The starting design was a 66-residue minibinder modelled against an alanyl-tRNA synthetase domain protein from Anaplasma phagocytophilum. All structures and outcomes described here were computed by structure prediction, and none was measured in an experiment.

Target sequence: MIFCNFCNDSELVKSKEVAISTTDGKRTTFIVGVGESAIKRIKATDIVKALQQIQGKGGGNASIARASLPSEYSAKAAEIIRQTVIDAIQNSGA

Starting design: QRRYIRFFEREYVFKGGGEEAAIEEVYRFLKRFKVELPEEIYKELLEIFKENPNLERIKALVFIVN

The two are predicted to dock like this:
């Protein structure tokens, strides 16, 4: 059987959000993808909007979005993405 | 109800001419989590590399909700 994103209903539900970044030392571009089951809780555009607080510029749709920002903020951007995902998942669990 | 979020990341460093290999490594990493990126993202990555020939790093971040 395929590597499991389907935990049995006994314990866990998995959903996946992916961010890919590329950097040239001055600009970093994030491409954010949100899986079909995760879109109920978080949209890729929500993540890109969260990056605006650190000069992120971009857009997209609920499944795929892109943002460009100064490379000095790359680590901060990863933290913001993580926190945005955490917040969205925890809030949707209510 | 409490949910666990697992975070995984990999970074690949490359210099000129290695961008396709770097993208392939990212795809291989994501396949471990049964994540298949749409072809649109592959094309977009190639366009980014074409527009920015000085790119030296690609990083993949995966979030899994348990």
């Amino acid at each position: 059987m395929i590597f499991c994103n389907f935990c049995n209903d006994s314990e866990l539900v998995k959903s996946k959000e992916v961010a890919i970044s590329t950097t040239d030392g001055k600009r970093t571009t994030f491409i954010v993808g949100v899986g079909e089951s995760a879109i109920k809780r978080i949209k890729a555009t929500d993540i890109v909007k969260a990056l605006q607080q650190i000069q992120g510029k971009g857009g997209g749709n609920a499944s795929i979005a892109r943002a460009s920002l100064p490379s000095e903020y790359s680590a901060k951007a990863a933290e913001i993405i993580r926190q945005t995902v955490i917040d969205a998942i925890q809030n949707s669990g209510a | 109800q409490r949910r666990y979020i697992r975070f995984f990341e990999r970074e690949y460093v490359f210099k000129g001419g290695g961008e396709e290999a770097a993208i392939e490594e990212v795809y291989r990493f994501l396949k471990r989590f049964k994540v298949e990126l749409p072809e649109e993202i592959y094309k977009e990555l190639l366009e980014i590399f074409k527009e920015n020939p000085n790119l030296e790093r690609i990083k993949a971040l995966v979030f899994i909700v348990n």

The binder's second strand paired with an edge strand of the target, with binder E56, R57, K59, L61, F63 and V65 making backbone hydrogen bonds along target S15 to T23. On one side of this pairing, binder V26, L30, L37, I41, L45, I48 and I58 covered a largely hydrophobic patch formed by target V18, I20, T22, T29, I31 and I64. Binder E44 and E51 formed salt bridges with target R66 nearby. On the other side, binder R3, I5, F7, F63 and V65 lay against the target helix carrying R82, V85, I86 and I89. The starting design served as the current lead until a variant outranked it.

L45S+L61K was predicted to weaken binding greatly. Binder L45, in the second helix, had packed against target I20 and I31, while L61, in the pairing strand, had touched target A19 and hydrogen-bonded to its backbone. The variant could not be placed reliably on the target. Both changes put polar groups where leucine had made nonpolar contacts, a plausible cause, although their effects could not be separated.

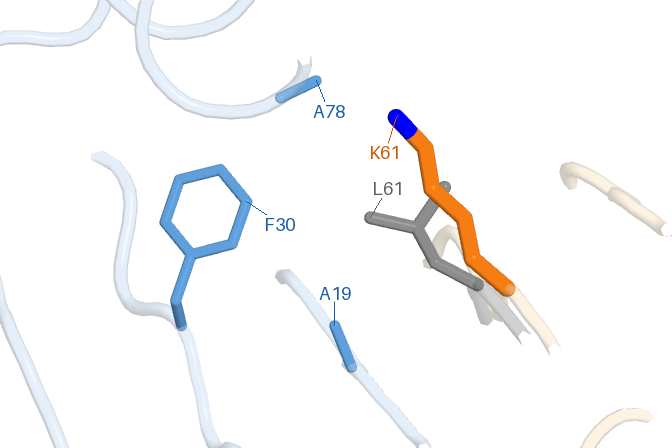
L61K near target A19, F30 and A78, with the old side chain in gray, the new one in orange and target residues in blue, as in all close-ups. The close-ups each come from a single predicted structure, whose polar contacts are dashed; the description keeps to bonds found in a majority of the models.

L45I+K59E came out behind in the prediction, and no dependable pose was found. Isoleucine kept position 45 hydrophobic, but it branches closer to the backbone than leucine and may have fitted target I20 and I31 less well. Binder K59 had bonded to target S21 through its backbone, which glutamate could in principle also do, although with the opposite charge. Either change could have been responsible.

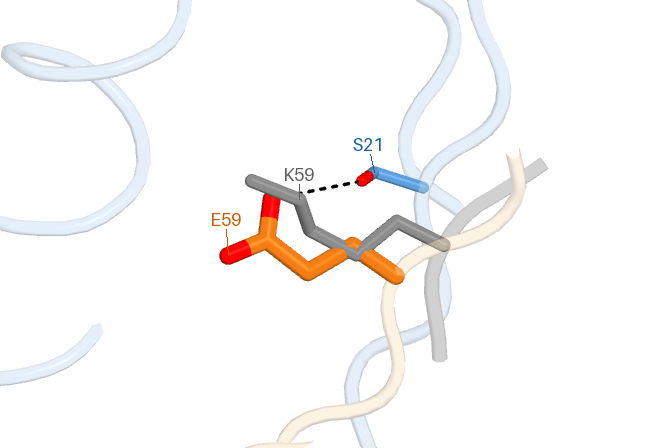
K59E beside target S21.

L55R+I64Q left predicted binding about the same. In the loop before the pairing strand, binder R55 kept the leucine's contacts with target T22, T23 and D24 and added hydrogen bonds to target T29 and the T22 backbone. Binder Q64 touched target K16, where isoleucine had touched K14. However, binder E56 and R57 lost their backbone pairing with target T23, which may have offset the new bonds. The pair was not kept.

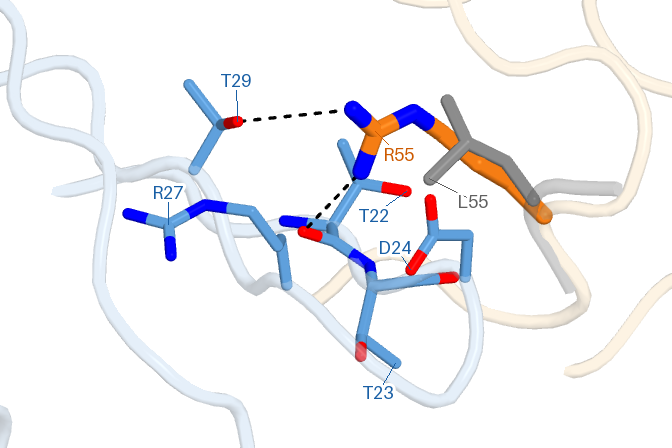
L55R among target T22, T23, D24, R27 and T29.

R3K+K59R made no appreciable difference to the prediction. Binder K3 still packed against target I89, though its positive charge lay close to target R41, and R59 retained the backbone bond to target S21. Both changes preserved charge and the main contacts, which probably explained the tolerance. The current lead stood.

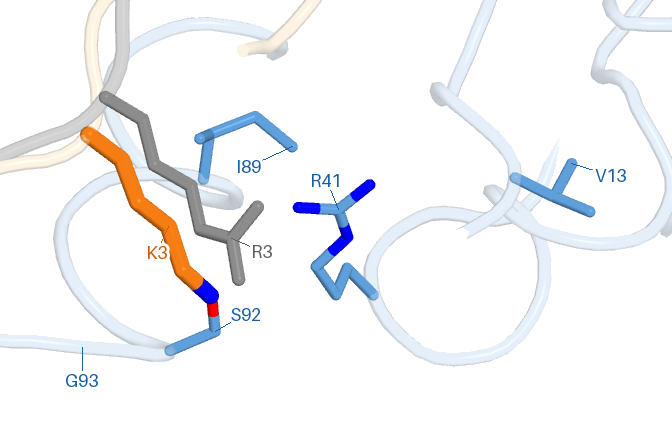
R3K with target V13, R41, I89, S92 and G93.

L45V+N54D gave a predicted loss. The shorter valine only grazed target I20 and I31, and binder I41 also lost contact with target I31. Binder residue 54 was scarcely in touch with target D24 before or after, although aspartate placed a like charge in its vicinity. Thinner hydrophobic packing seemed the likelier cause, consistent with the poor showing of the other designs that replaced L45, but each had carried a second change.

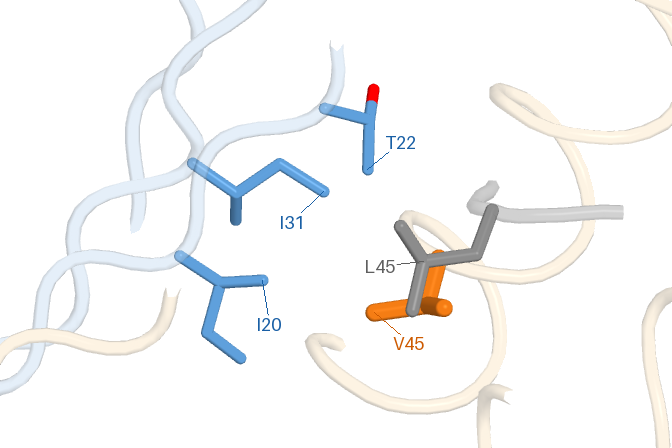
L45V facing target I20, T22 and I31.

I58H was predicted to weaken binding sharply. Binder I58 had projected from the pairing strand onto target I20 and T22, and with histidine there the model found no convincing pose. Isoleucine favors strands and packs well against aliphatic groups, whereas the flat, polar histidine ring probably suited neither the shape nor the chemistry of this site.

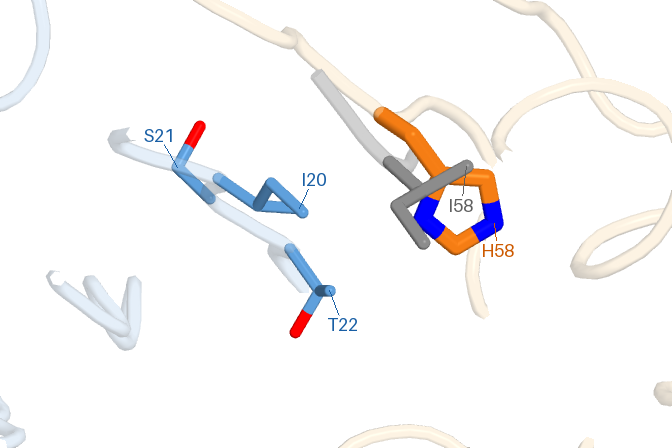
I58H next to target I20, S21 and T22.

L30W+K34V fell behind the current lead in the prediction. Binder L30, in the first helix, had rested on target V18, and K34, in the following loop, had only brushed target N5 and K16. The variant's position on the target was uncertain. Tryptophan may have been too large for the space over V18, but a cost from valine could not be excluded.

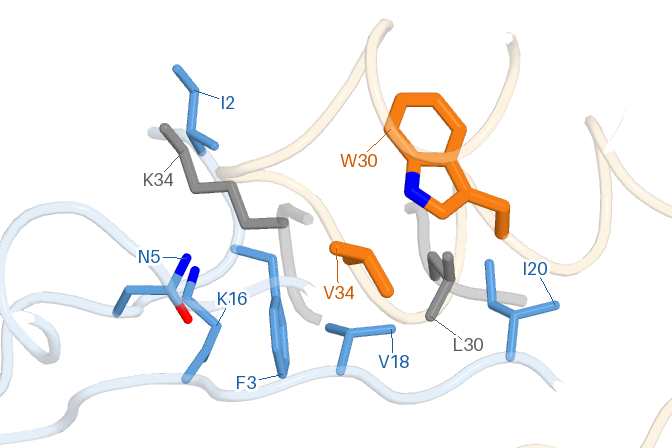
L30W+K34V laid onto the earlier design's pose, with target I2, F3, N5, K16, V18 and I20.

K34F+E56N was predicted to strengthen binding. Where lysine had made little contact, binder F34 packed against target K16, E17, V18 and G35. Binder N56 kept the backbone bond to target T23. Nearby, binder L37 moved from target I20 to G33 and V34, and binder I41 from target I31 to I20. The aromatic ring plausibly helped by covering nonpolar surface and removing a positive charge near target K16, although N56 may have contributed. This design became the current lead, and both changes were carried forward.

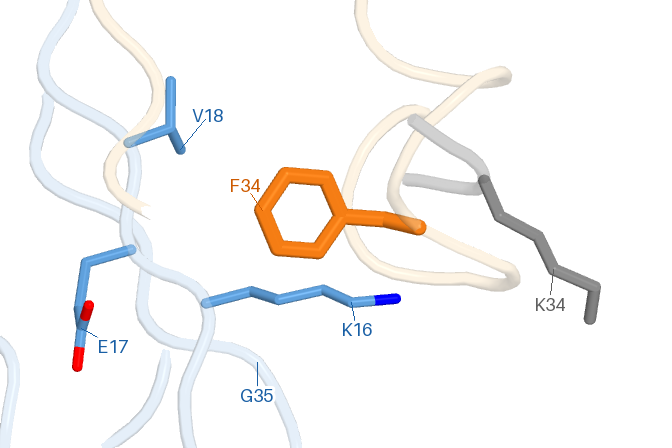
K34F with target K16, E17, V18 and G35, the old binder laid onto the new pose.

L30M+I58L produced a large predicted loss. Binder M30 reached target I20 as well as V18, but L58 made only glancing contact with target I20, S21 and T22, where isoleucine had packed on T22. Binder F34 also came away from target E17, V18 and G35. New contacts from binder L45 to target I20 and from binder L61 to target A19 did not compensate. Hydrophobicity alone was evidently insufficient at one or both altered positions.

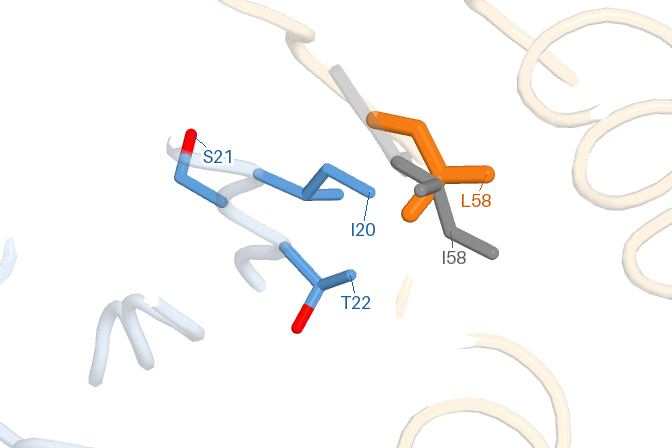
I58L alongside target I20, S21 and T22.

With L55I, predicted binding was essentially unchanged. Isoleucine stayed on target T22 and T23 but no longer reached D24, which instead gained a hydrogen bond from binder N52. Binder I48 picked up target T22, while binder F34 lost target E17 and G35. These shifts apparently balanced, and leucine was retained.

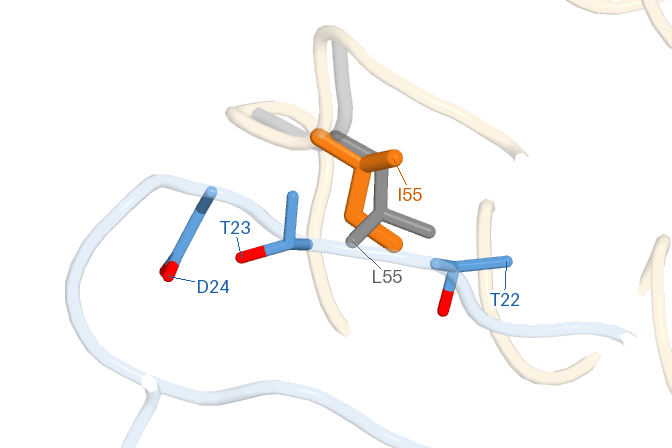
L55I beside target T22, T23 and D24.

L61V+V62Y came out far behind in the prediction, with no trustworthy pose. Both changes lay in the pairing strand, where binder L61 had bonded to the backbone of target A19 and binder V62 had packed on target V18. Valine generally suits strands, so crowding by the much larger tyrosine was a reasonable suspect, though it was not tested alone.

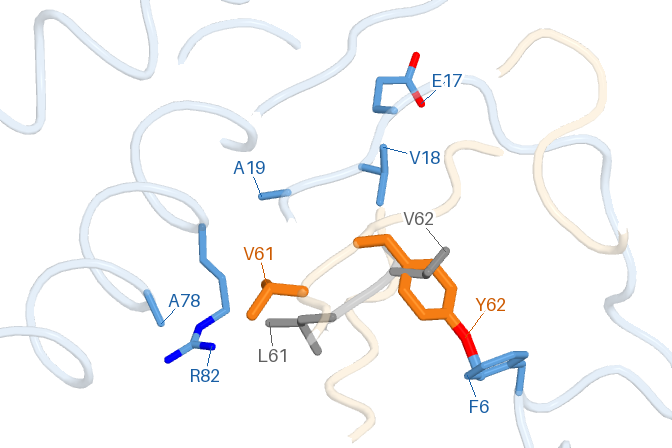
L61V+V62Y with target F6, E17, V18, A19, A78 and R82.

L55F was predicted to weaken binding. The ring kept the contacts with target T22, T23 and D24 and extended to target R27. Farther away, binder F34 lost target E17 and G35, and binder L37 lost target G33. The same distant losses had accompanied L55I without penalty, so the contacts did not explain the result well. A rigid ring may have fitted this loop less comfortably than leucine, isoleucine or flexible arginine.

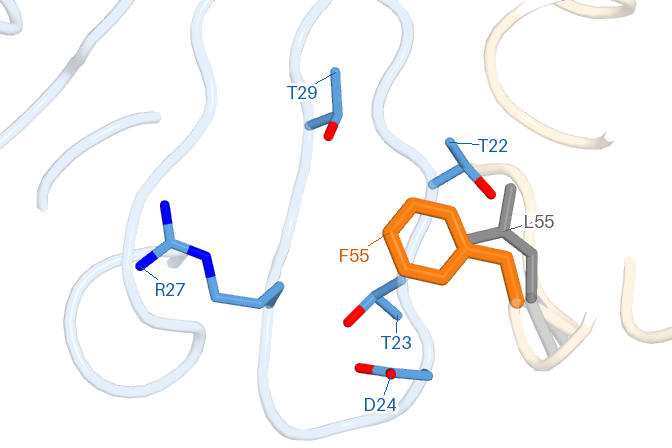
L55F among target T22, T23, D24, R27 and T29.

F34R led to a large predicted loss. Arginine made no persistent contact with the target, giving up the ring's packing on target K16, E17, V18 and G35. Binder L37 also lost target G33 and V34, and binder I41 lost target I20. Because N56 remained, this design isolated the value of F34. Like the original lysine, arginine was probably a poor match for a partly nonpolar site beside positively charged target K16.

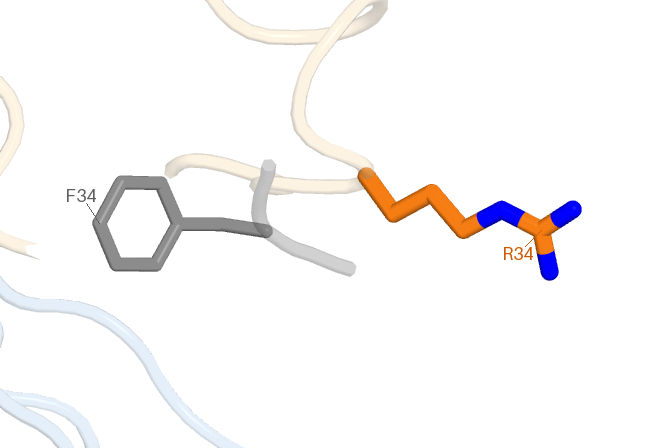
F34R, the old binder laid onto the new pose, with no target residue near enough to be drawn.

I48V came out ahead in the prediction. In the second helix, valine touched the same target residues as isoleucine had: T29, I31 and R66. Binder L30 gained contact with target I20, while binder L37, I41 and F63 lost contacts with target V34, I20 and I81, respectively. The smaller side chain may have let the helix settle more easily, but the contacts offered no clear explanation. V48 was carried forward in the current lead.

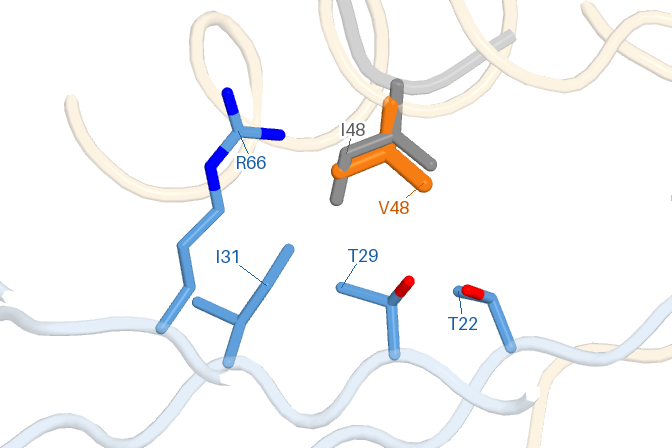
I48V against target T22, T29, I31 and R66.

I58H, now made in this lead, again gave a large predicted loss. Isoleucine had been packing on target T22, and the histidine variant had no well-defined pose. The same result in two backgrounds suggested a poor fit at the site itself, which the changes elsewhere did not relieve.

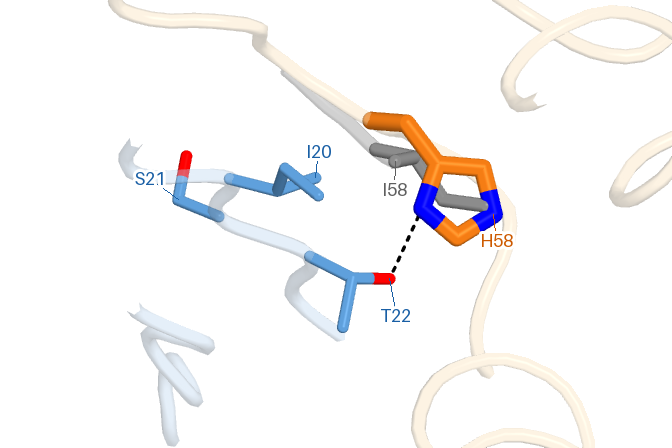
I58H with target I20, S21 and T22.

L37N+L61T brought a predicted gain, together with a shift in pose. Binder N37 gave up the leucine's contact with target G33 and only skimmed target E36. Binder T61 kept the backbone bond to target A19, and threonine is well suited to strands. Binder F33 traded its hydrogen bond to target K16 for backbone pairing with target S15, binder F34 moved from target K16 to K14, and binder R3 gained a backbone hydrogen bond with target Q90. The benefit probably came from this repositioning and could not be assigned to either change. Both entered the current lead.

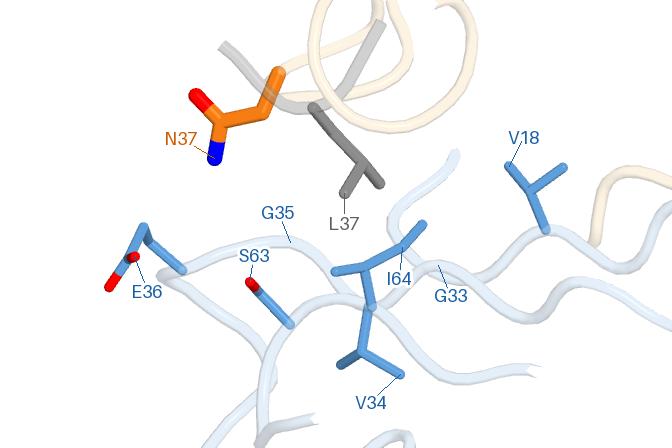
L37N near target V18, G33, G35, E36, S63 and I64.

I5W+I58S was predicted to weaken binding substantially. Binder I5, in the first strand, had spanned target I86, I89 and Q90, whereas tryptophan touched only I89. Binder I58 made only light contact with target I20, S21 and T22 in this lead, and serine made none consistently. The pose shifted, costing the bond from binder R3 to target Q90 and the packing of binder L30 on target V18. Tryptophan may have been too bulky for the target helix, or serine too small and polar to support the pairing strand.

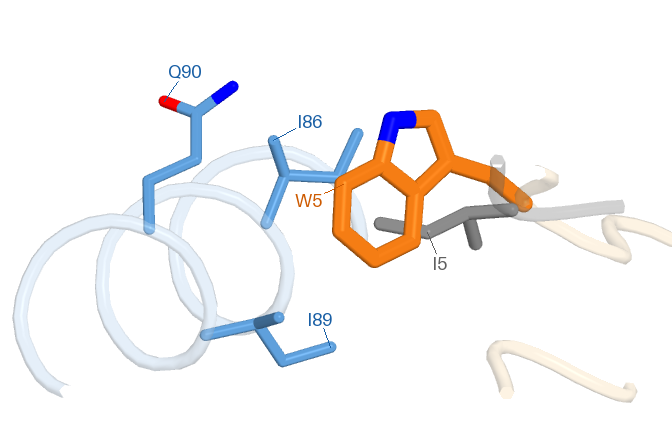
I5W against target I86, I89 and Q90.

I5V was neutral in the prediction. Valine kept the packing on target I86 and I89 but lost Q90, and binder I41 gained contact with target I20. A smaller branched side chain thus appeared sufficient here, but it offered no advantage and was not kept.

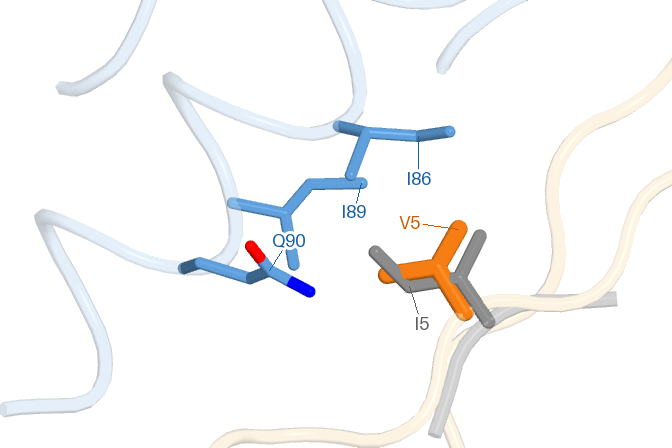
I5V beside target I86, I89 and Q90.

The best design overall combined K34F+L37N+I48V+E56N+L61T. It came out far ahead of the starting design in the prediction, with a confidently modelled interface.

Final design: QRRYIRFFEREYVFKGGGEEAAIEEVYRFLKRFFVENPEEIYKELLEVFKENPNLNRIKATVFIVN

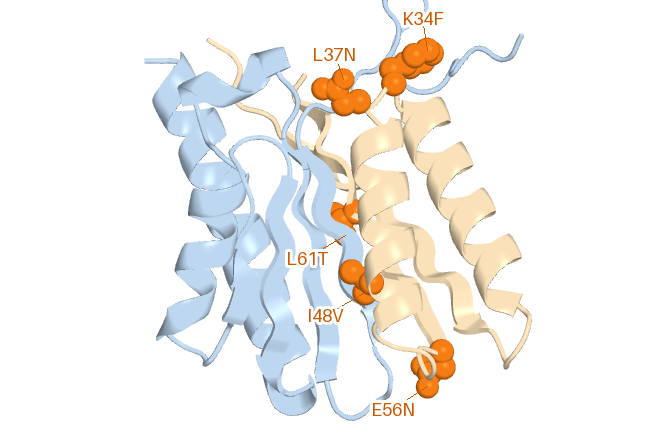
The whole final complex, with the target in pale blue, the binder in pale orange and side chains that differ from the start as orange spheres.

Taken together, the predictions favored a binder that paired its backbone with the target's edge strand, through binder N56, R57, K59, T61 and F63, and packed hydrophobic side chains on both sides. Binder L30, I41, L45 and V48 covered target V18, I31, I64 and T29, with binder E44 and E51 supplying negative charge for target R66. Binder I5, F7, F63 and V65 covered the target helix from R82 to Q90. Many of these positions were never varied, so their roles rested on modelled contacts alone.

The clearest preferences were for phenylalanine over arginine at binder position 34, valine over isoleucine at 48, and isoleucine over histidine at 58. Every design that replaced L30, L45 or I58 fell behind, although only I58H was tested alone. Position 5 accepted isoleucine or valine, position 55 accepted leucine, isoleucine or, alongside I64Q, arginine, and N37 and T61 were favored as a pair. The predictions argued against a positive charge at 34 and a phenylalanine at 55 and, less certainly because the changes were paired, against large aromatic residues at 5, 30 and 62 and lysine at 61.